Mutating a nanobody against a Pandoraea DUF5678 domain-containing protein

The surface this nanobody covers is a pair of strands, the turn between them and a nearby short helix on a DUF5678 domain-containing protein from Pandoraea. It offers exposed aromatic and aliphatic side chains, a few acidic groups, and a strand edge available for backbone hydrogen bonds.

The target sequence, which may be one domain of the full protein, is: MSDSNRTSGKDEGSGGQGDDRLDLPKSLTREGHVVWFHEYKKYLGYAWDESAGEIRRAHVSDPEHAIYFETFAEAMVATDRLMGPHVIIRAAKRGDKPRLLR

The starting nanobody is: QVQLVESGGGLVQAGGSLRLSCAASGRTSSIKLFGWFRQAPGKEREIVGAISSTGRSTYYADSVRGRVTISRDYAQNTVYLQMNSLKPEDTAVYYCAAIGGGGLRSIFSTSSYDYWGQGTQVTVSS

Co-folded model of the target and the binder:
């Protein structure tokens, strides 16, 4: 069970087992690593922000619109904790069920 | 109402260069961001890059990074896509698009863009 490092003991809380709390998506649309904001069920993407007048990183709902990083390290440094709790997940090819990475 | 018209497509050999133009007309002051998309046969339309109406913010897709430049001519309300080191994989219909509405909008989503041109064909032969 390699996906429990965020909860290095069993959670005794109301949510059940660790996998359920992450609510991983069923599939991704490309090979690569994406940032998954599990509390929001969203990915890291790029958006036009009219109020700021810039193209910036933002939460996006559709995996087609997520940023896909070549490496775990690139994905890991792509955001900060101010954007919310997140994990890095990976798909080996289009349509694959993503895997949690440490 | 905004109209976008692409031009500059054609046949070019691999390794060559091509500059596409997108002329905007109508209520162009409402445009906030321009995007360039492309669609190869049998594939989904994908972003190539984007530039804000002020020119201060840009995005380029990884597949074209280092080979393309998006720029603006404010006097003529025109956006350019300069493509260099062209590959057969760049063969596609290229579309100009624009965001005119407000809010936070994914630049990758075609539904974010309120206006679209008719497209111009680029064919790269090996």
């Amino acid at each position: 069970m390699s996906d429990s490092n965020r909860t290095s003991g069993k959670d005794e809380g109301s949510g059940g087992q660790g996998d359920d709390r992450l609510d991983l998506p069923k599939s991704l649309t490309r090979e690569g690593h994406v940032v998954w904001f599990h509390e929001y069920k969203k990915y890291l993407g790029y958006a036009w922000d009219e109020s700021a007048g810039e193209i910036r990183r933002a939460h996006v709902s559709d995996p087609e619109h997520a940023i896909y990083f070549e490496t775990f390290a690139e994905a890991m440094v792509a955001t900060d904790r101010l954007m919310g709790p997140h994990v890095i997940i990976r798909a080996a090819k289009r349509g694959d069920k993503p895997r949690l990475l440490r | 109402q905004v109209q976008l018209v692409e031009s500059g497509g054609g046949l070019v050999q691999a390794g060559g260069s091509l500059r596409l133009s997108c002329a905007a007309s109508g209520r162009t002051s409402s445009i906030k961001l321009f995007g360039w998309f492309r669609q190869a046969p049998g594939k989904e339309r994908e972003i190539v890059g984007a530039i804000s109406s002020t020119g201060r913010s840009t995005y380029y897709a990884d597949s074209v990074r280092g080979r393309v430049t998006i720029s603006r001519d404010y006097a003529q309300n025109t956006v350019y896509l300069q493509m260099n080191s062209l590959k057969p994989e760049d063969t596609a219909v290229y579309y100009c698009a624009a965001i005119g509405g407000g809010g936070l909008r994914s630049i990758f989503s075609t539904s974010s863009y309120d206006y679209w041109g008719q497209g111009t064909q680029v064919t790269v032969s090996s």

Numbering runs sequentially along each chain, without an antibody scheme. Every structure here is modelled, and every effect on binding comes from a calculation rather than an experiment.

At the start, the nanobody's CDR3 lies along the target strand, with R105 and I107 making backbone hydrogen bonds to target W48 and Y46. Nanobody K32, L33, S52 and I99 gather around W48, and K32 also forms a salt bridge with target E50. Each mutant is compared with the parent sequence, meaning the best design so far.

The first mutant is L104F, in CDR3, where leucine rests on target A47 and D49. It is predicted to weaken binding. Phenylalanine keeps both contacts and also reaches target R56 and A58, so touching more residues is not enough, and the contacts leave the loss unexplained.

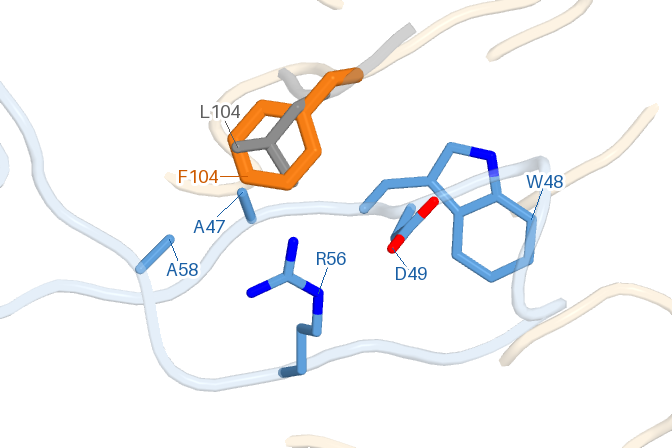
L104F beside target A47, W48, D49, R56 and A58, with the old side chain gray, the new one orange and target residues blue. These views use one predicted model apiece and draw its polar contacts as dashes; the text goes by what most predictions agree on, which may be fewer bonds.

S106L replaces a CDR3 serine that only grazes target Y46, A47, V60 and H65. The calculation favors it, and it becomes the parent sequence. Leucine packs against V60, probably covering nonpolar surface that serine leaves open. The gain comes even though nanobody I107 loses contact with target I55 and nanobody D62 approaches the like-charged target E74.

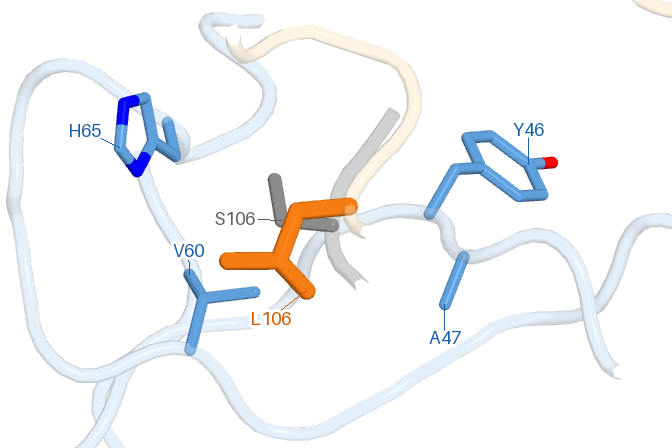
S106L with target Y46, A47, V60 and H65.

L33Y+L104D changes the CDR1 leucine lying on target W48 and I55, together with the CDR3 leucine on A47 and D49. The result is a large predicted loss, and the model cannot place the nanobody reliably. Tyrosine may crowd W48, and aspartate may repel D49, but neither can be blamed individually.

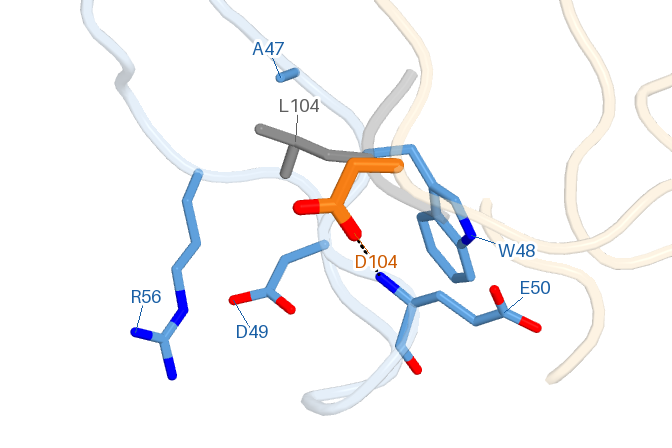
L104D with target A47, W48, D49, E50 and R56.

L33W+Y59F alters the same CDR1 leucine and removes the hydroxyl from a CDR2 tyrosine that packs against target Y46 and I55. Predicted binding is greatly reduced, again without a trustworthy binding geometry. Both double mutants put an aromatic ring at position 33, which suggests limited room there, although neither isolates that mutation.

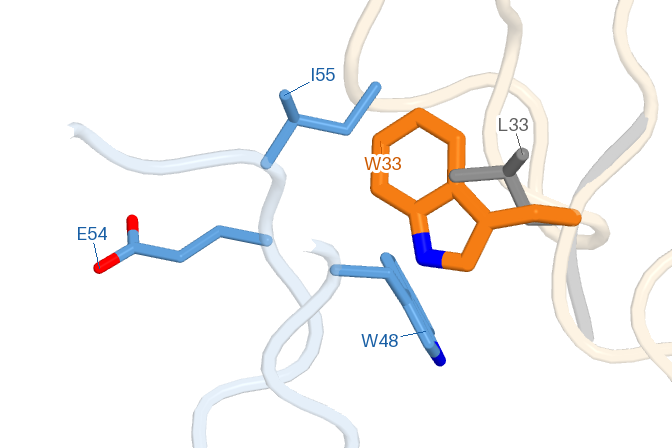
L33W, laid onto the earlier design's pose, with target W48, E54 and I55.

I107V shortens the CDR3 residue that hydrogen-bonds to the backbone of target Y46 and packs on Y46, A47 and W48. This is disfavored by the calculation. Valine keeps those contacts and adds target I55, while nanobody G103 loses its hydrogen bond to target E50. With one carbon fewer, valine may fill the space less well.

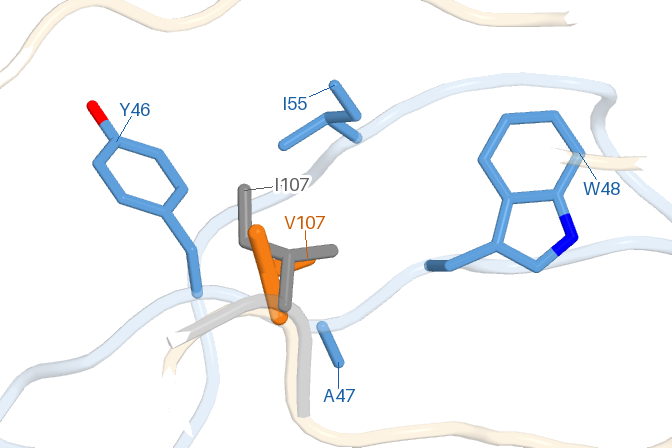
I107V with target Y46, A47, W48 and I55.

R105H+F108W changes two CDR3 residues: the arginine pairs its backbone with target W48, and the phenylalanine sits against target Y46, H65, A66 and I67. The pair is predicted to weaken binding sharply. Histidine keeps the backbone bond and packs on W48. Tryptophan retains Y46 and H65 but trades A66 and I67 for V60, and nanobody S109 comes off H65. The larger ring may displace the loop, though the histidine could also be responsible.

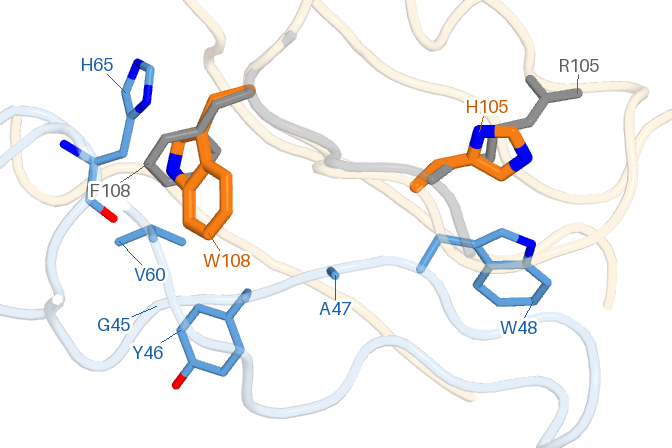
R105H+F108W, with the old binder laid onto the new pose, beside target G45, Y46, A47, W48, V60 and H65.

G103Q adds a side chain to a CDR3 glycine whose backbone hydrogen-bonds to target E50. Predicted binding is essentially unchanged, so the glycine stays. Glutamine only brushes target W48, and nanobody G102 takes over the bond to E50, which may be why the swap matters little.

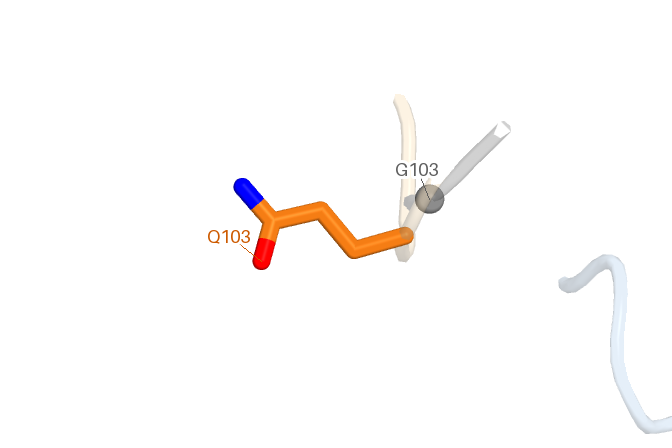
G103Q, with no target residue near enough to be drawn.

L106G removes the side chain that covers target V60. This brings a predicted loss. Glycine makes only faint contact with target Y46 and A47, and nanobody I107 regains target I55 without making up the difference. Like the original serine, glycine probably offers too little nonpolar surface, and it may also loosen the loop.

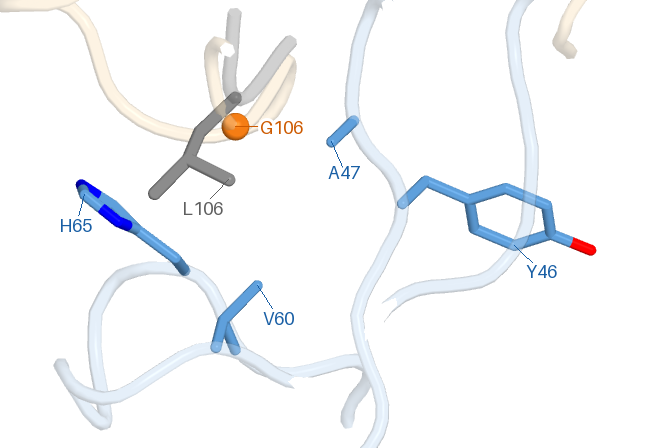
L106G with target Y46, A47, V60 and H65.

F108V puts a small branched side chain in place of the ring touching target Y46, H65, A66 and I67. Predicted binding is reduced. Valine holds on to H65 alone, so lost packing is the likely cause. A new salt bridge from nanobody E46 to target R30 and a contact from nanobody D62 to target F69 do not compensate.

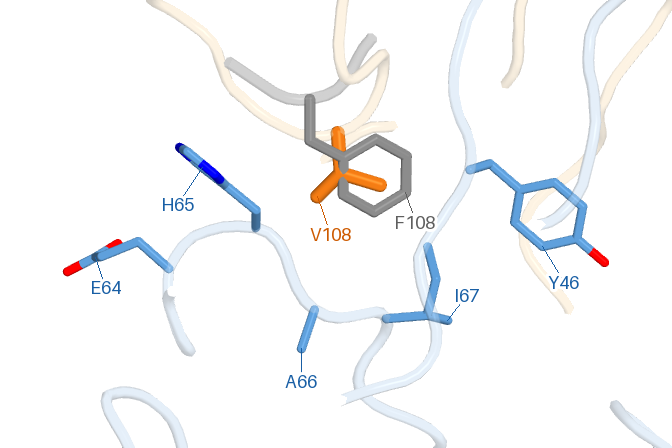
F108V with target Y46, E64, H65, A66 and I67.

L33G strips the CDR1 side chain that lies on target W48 and I55. The calculation disfavors it. Glycine hardly reaches W48, and nanobody K32 loses both its packing and its salt bridge to target E50, despite new contacts from nanobody A50 to W48 and from S52 to target E54. Leucine appears to cover the hydrophobic patch while helping to position its neighbor.

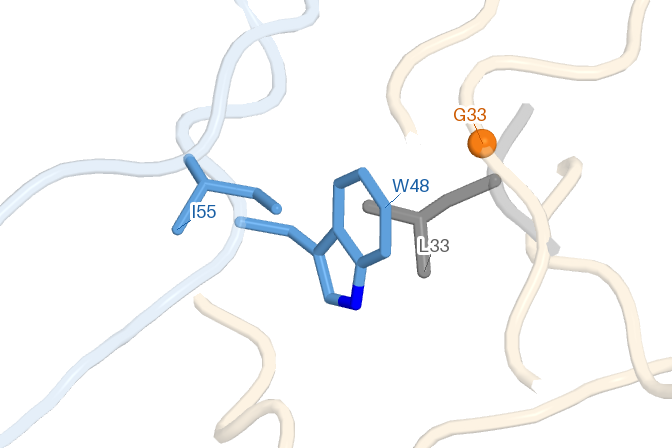
L33G with target W48 and I55.

L104I moves the branch point of the side chain resting on target A47 and D49. There is no clear predicted gain or loss, and leucine is kept. Isoleucine packs only on D49, while nanobody G103 makes a backbone-to-backbone bond with target E50. The A47 contact seems dispensable here.

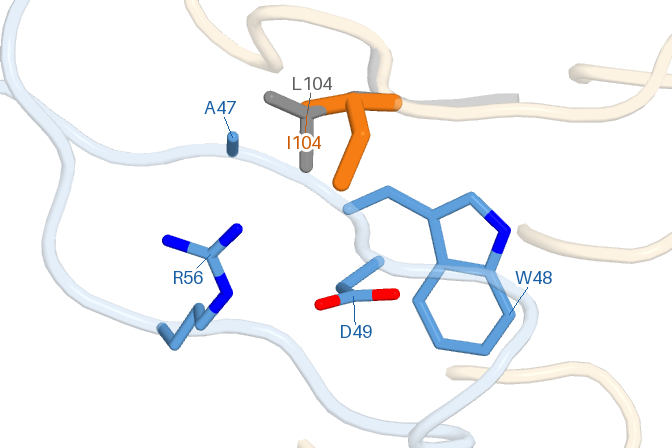
L104I with target A47, W48, D49 and R56.

I107L swaps isomers at the residue that bonds to target Y46 and packs on Y46, A47 and W48. Predicted binding is improved, and the mutation joins S106L in the parent sequence. Leucine keeps the backbone bond and now packs on Y46 and target I55. Valine also reaches I55, so that contact alone is no explanation; leucine's branching farther from the backbone may simply fit better.

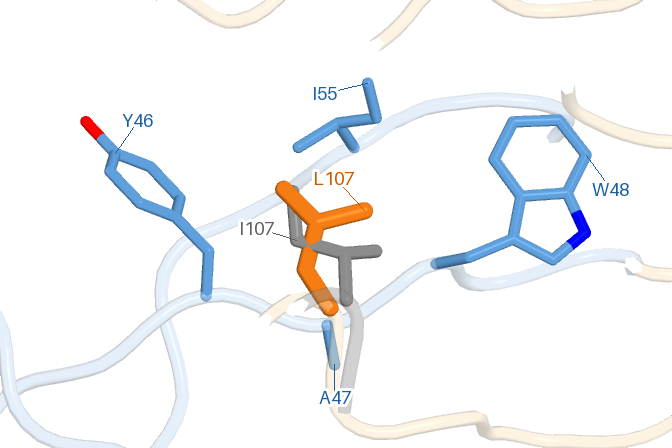
I107L with target Y46, A47, W48 and I55.

L106P+S109G replaces the CDR3 leucine on target V60 and the serine on target H65. It is predicted to strengthen binding, and both mutations are carried forward. Proline packs on V60 and H65, glycine scarcely touches H65, and nanobody D62 no longer sits near target E74. Proline may stiffen the loop while glycine lets it turn, but their contributions cannot be separated.

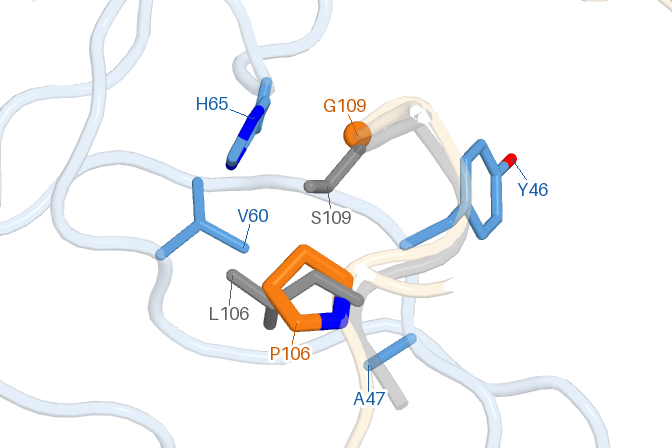
L106P+S109G with target Y46, A47, V60 and H65.

Y59K exchanges the CDR2 ring on target Y46 and I55 for a flexible, charged chain. The outcome is a predicted loss. Lysine still touches both and adds a hydrogen bond to Y46, but probably covers this nonpolar patch less well and costs more to remove from water.

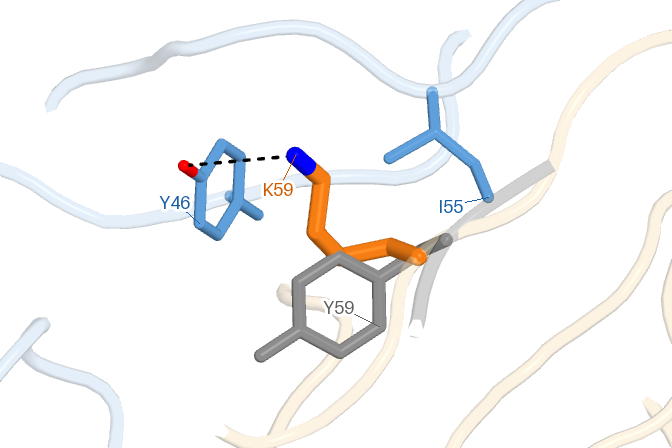
Y59K with target Y46 and I55.

S52N+L107V changes the CDR2 serine against target W48 and the CDR3 leucine on Y46 and I55. This mutant is disfavored by the calculation. Asparagine keeps W48 and adds a hydrogen bond to the backbone of target G53. Valine keeps leucine's contacts and adds target A47 and W48, while nanobody K32 loses its packing on target E50. The result agrees with the earlier valine mutant, leaving asparagine's own effect unknown.

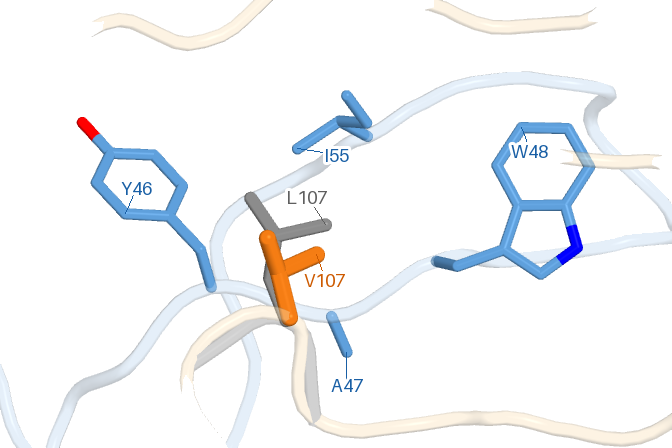
L107V with target Y46, A47, W48 and I55.

L104Y places a tyrosine where leucine meets target A47 and D49. Predicted binding stays about level, and the parent sequence is retained. Tyrosine gives up that packing and hydrogen-bonds to the backbone of target H59. That bond, which phenylalanine cannot make, may explain why the two rings fare differently.

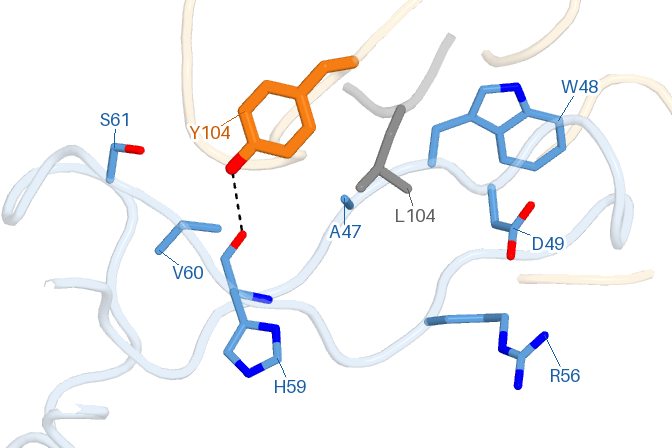
L104Y with target A47, W48, D49, R56, H59, V60 and S61.

The best design carries S106P+I107L+S109G. It shows a large predicted gain over the start, with a confidently modelled interface.

Its sequence is: QVQLVESGGGLVQAGGSLRLSCAASGRTSSIKLFGWFRQAPGKEREIVGAISSTGRSTYYADSVRGRVTISRDYAQNTVYLQMNSLKPEDTAVYYCAAIGGGGLRPLFGTSSYDYWGQGTQVTVSS

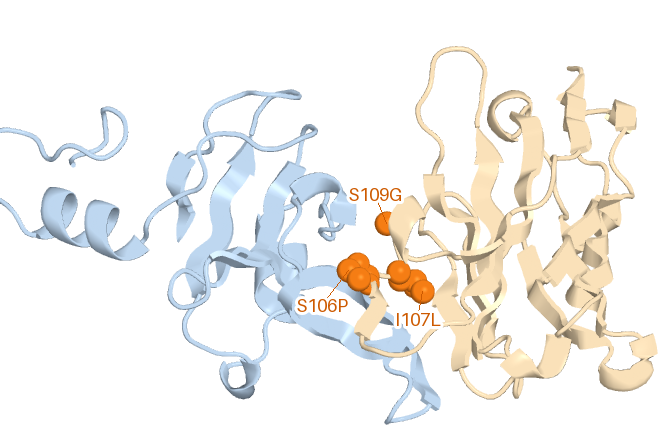
The final complex, with the target pale blue, the nanobody pale orange and side chains that differ from the start shown as orange spheres.

For this target, the predictions favor a CDR3 whose backbone pairs with target W48 and Y46 through nanobody positions 105 and 107, surrounded by closely fitted nonpolar side chains. That means leucine at 107 and tyrosine at 59 against target Y46 and I55, leucine at 33 against W48 and I55, and phenylalanine at 108 against Y46 and H65. Position 106 needs to cover target V60, with leucine or, better, proline paired with glycine at 109. Nanobody K32 supplies the countercharge to target E50 throughout the favored designs. Positions 103 and 104 tolerate some variation without a predicted gain.

The predictions argue against glycine at 33 or 106, valine at 107 or 108, lysine at 59 and phenylalanine at 104. Aromatics at 33, aspartate at 104 and tryptophan at 108 are suspect too, though they appear only in double mutants. An added contact or hydrogen bond does not by itself improve predicted binding; the fit against the target's hydrophobic surface seems to count for more.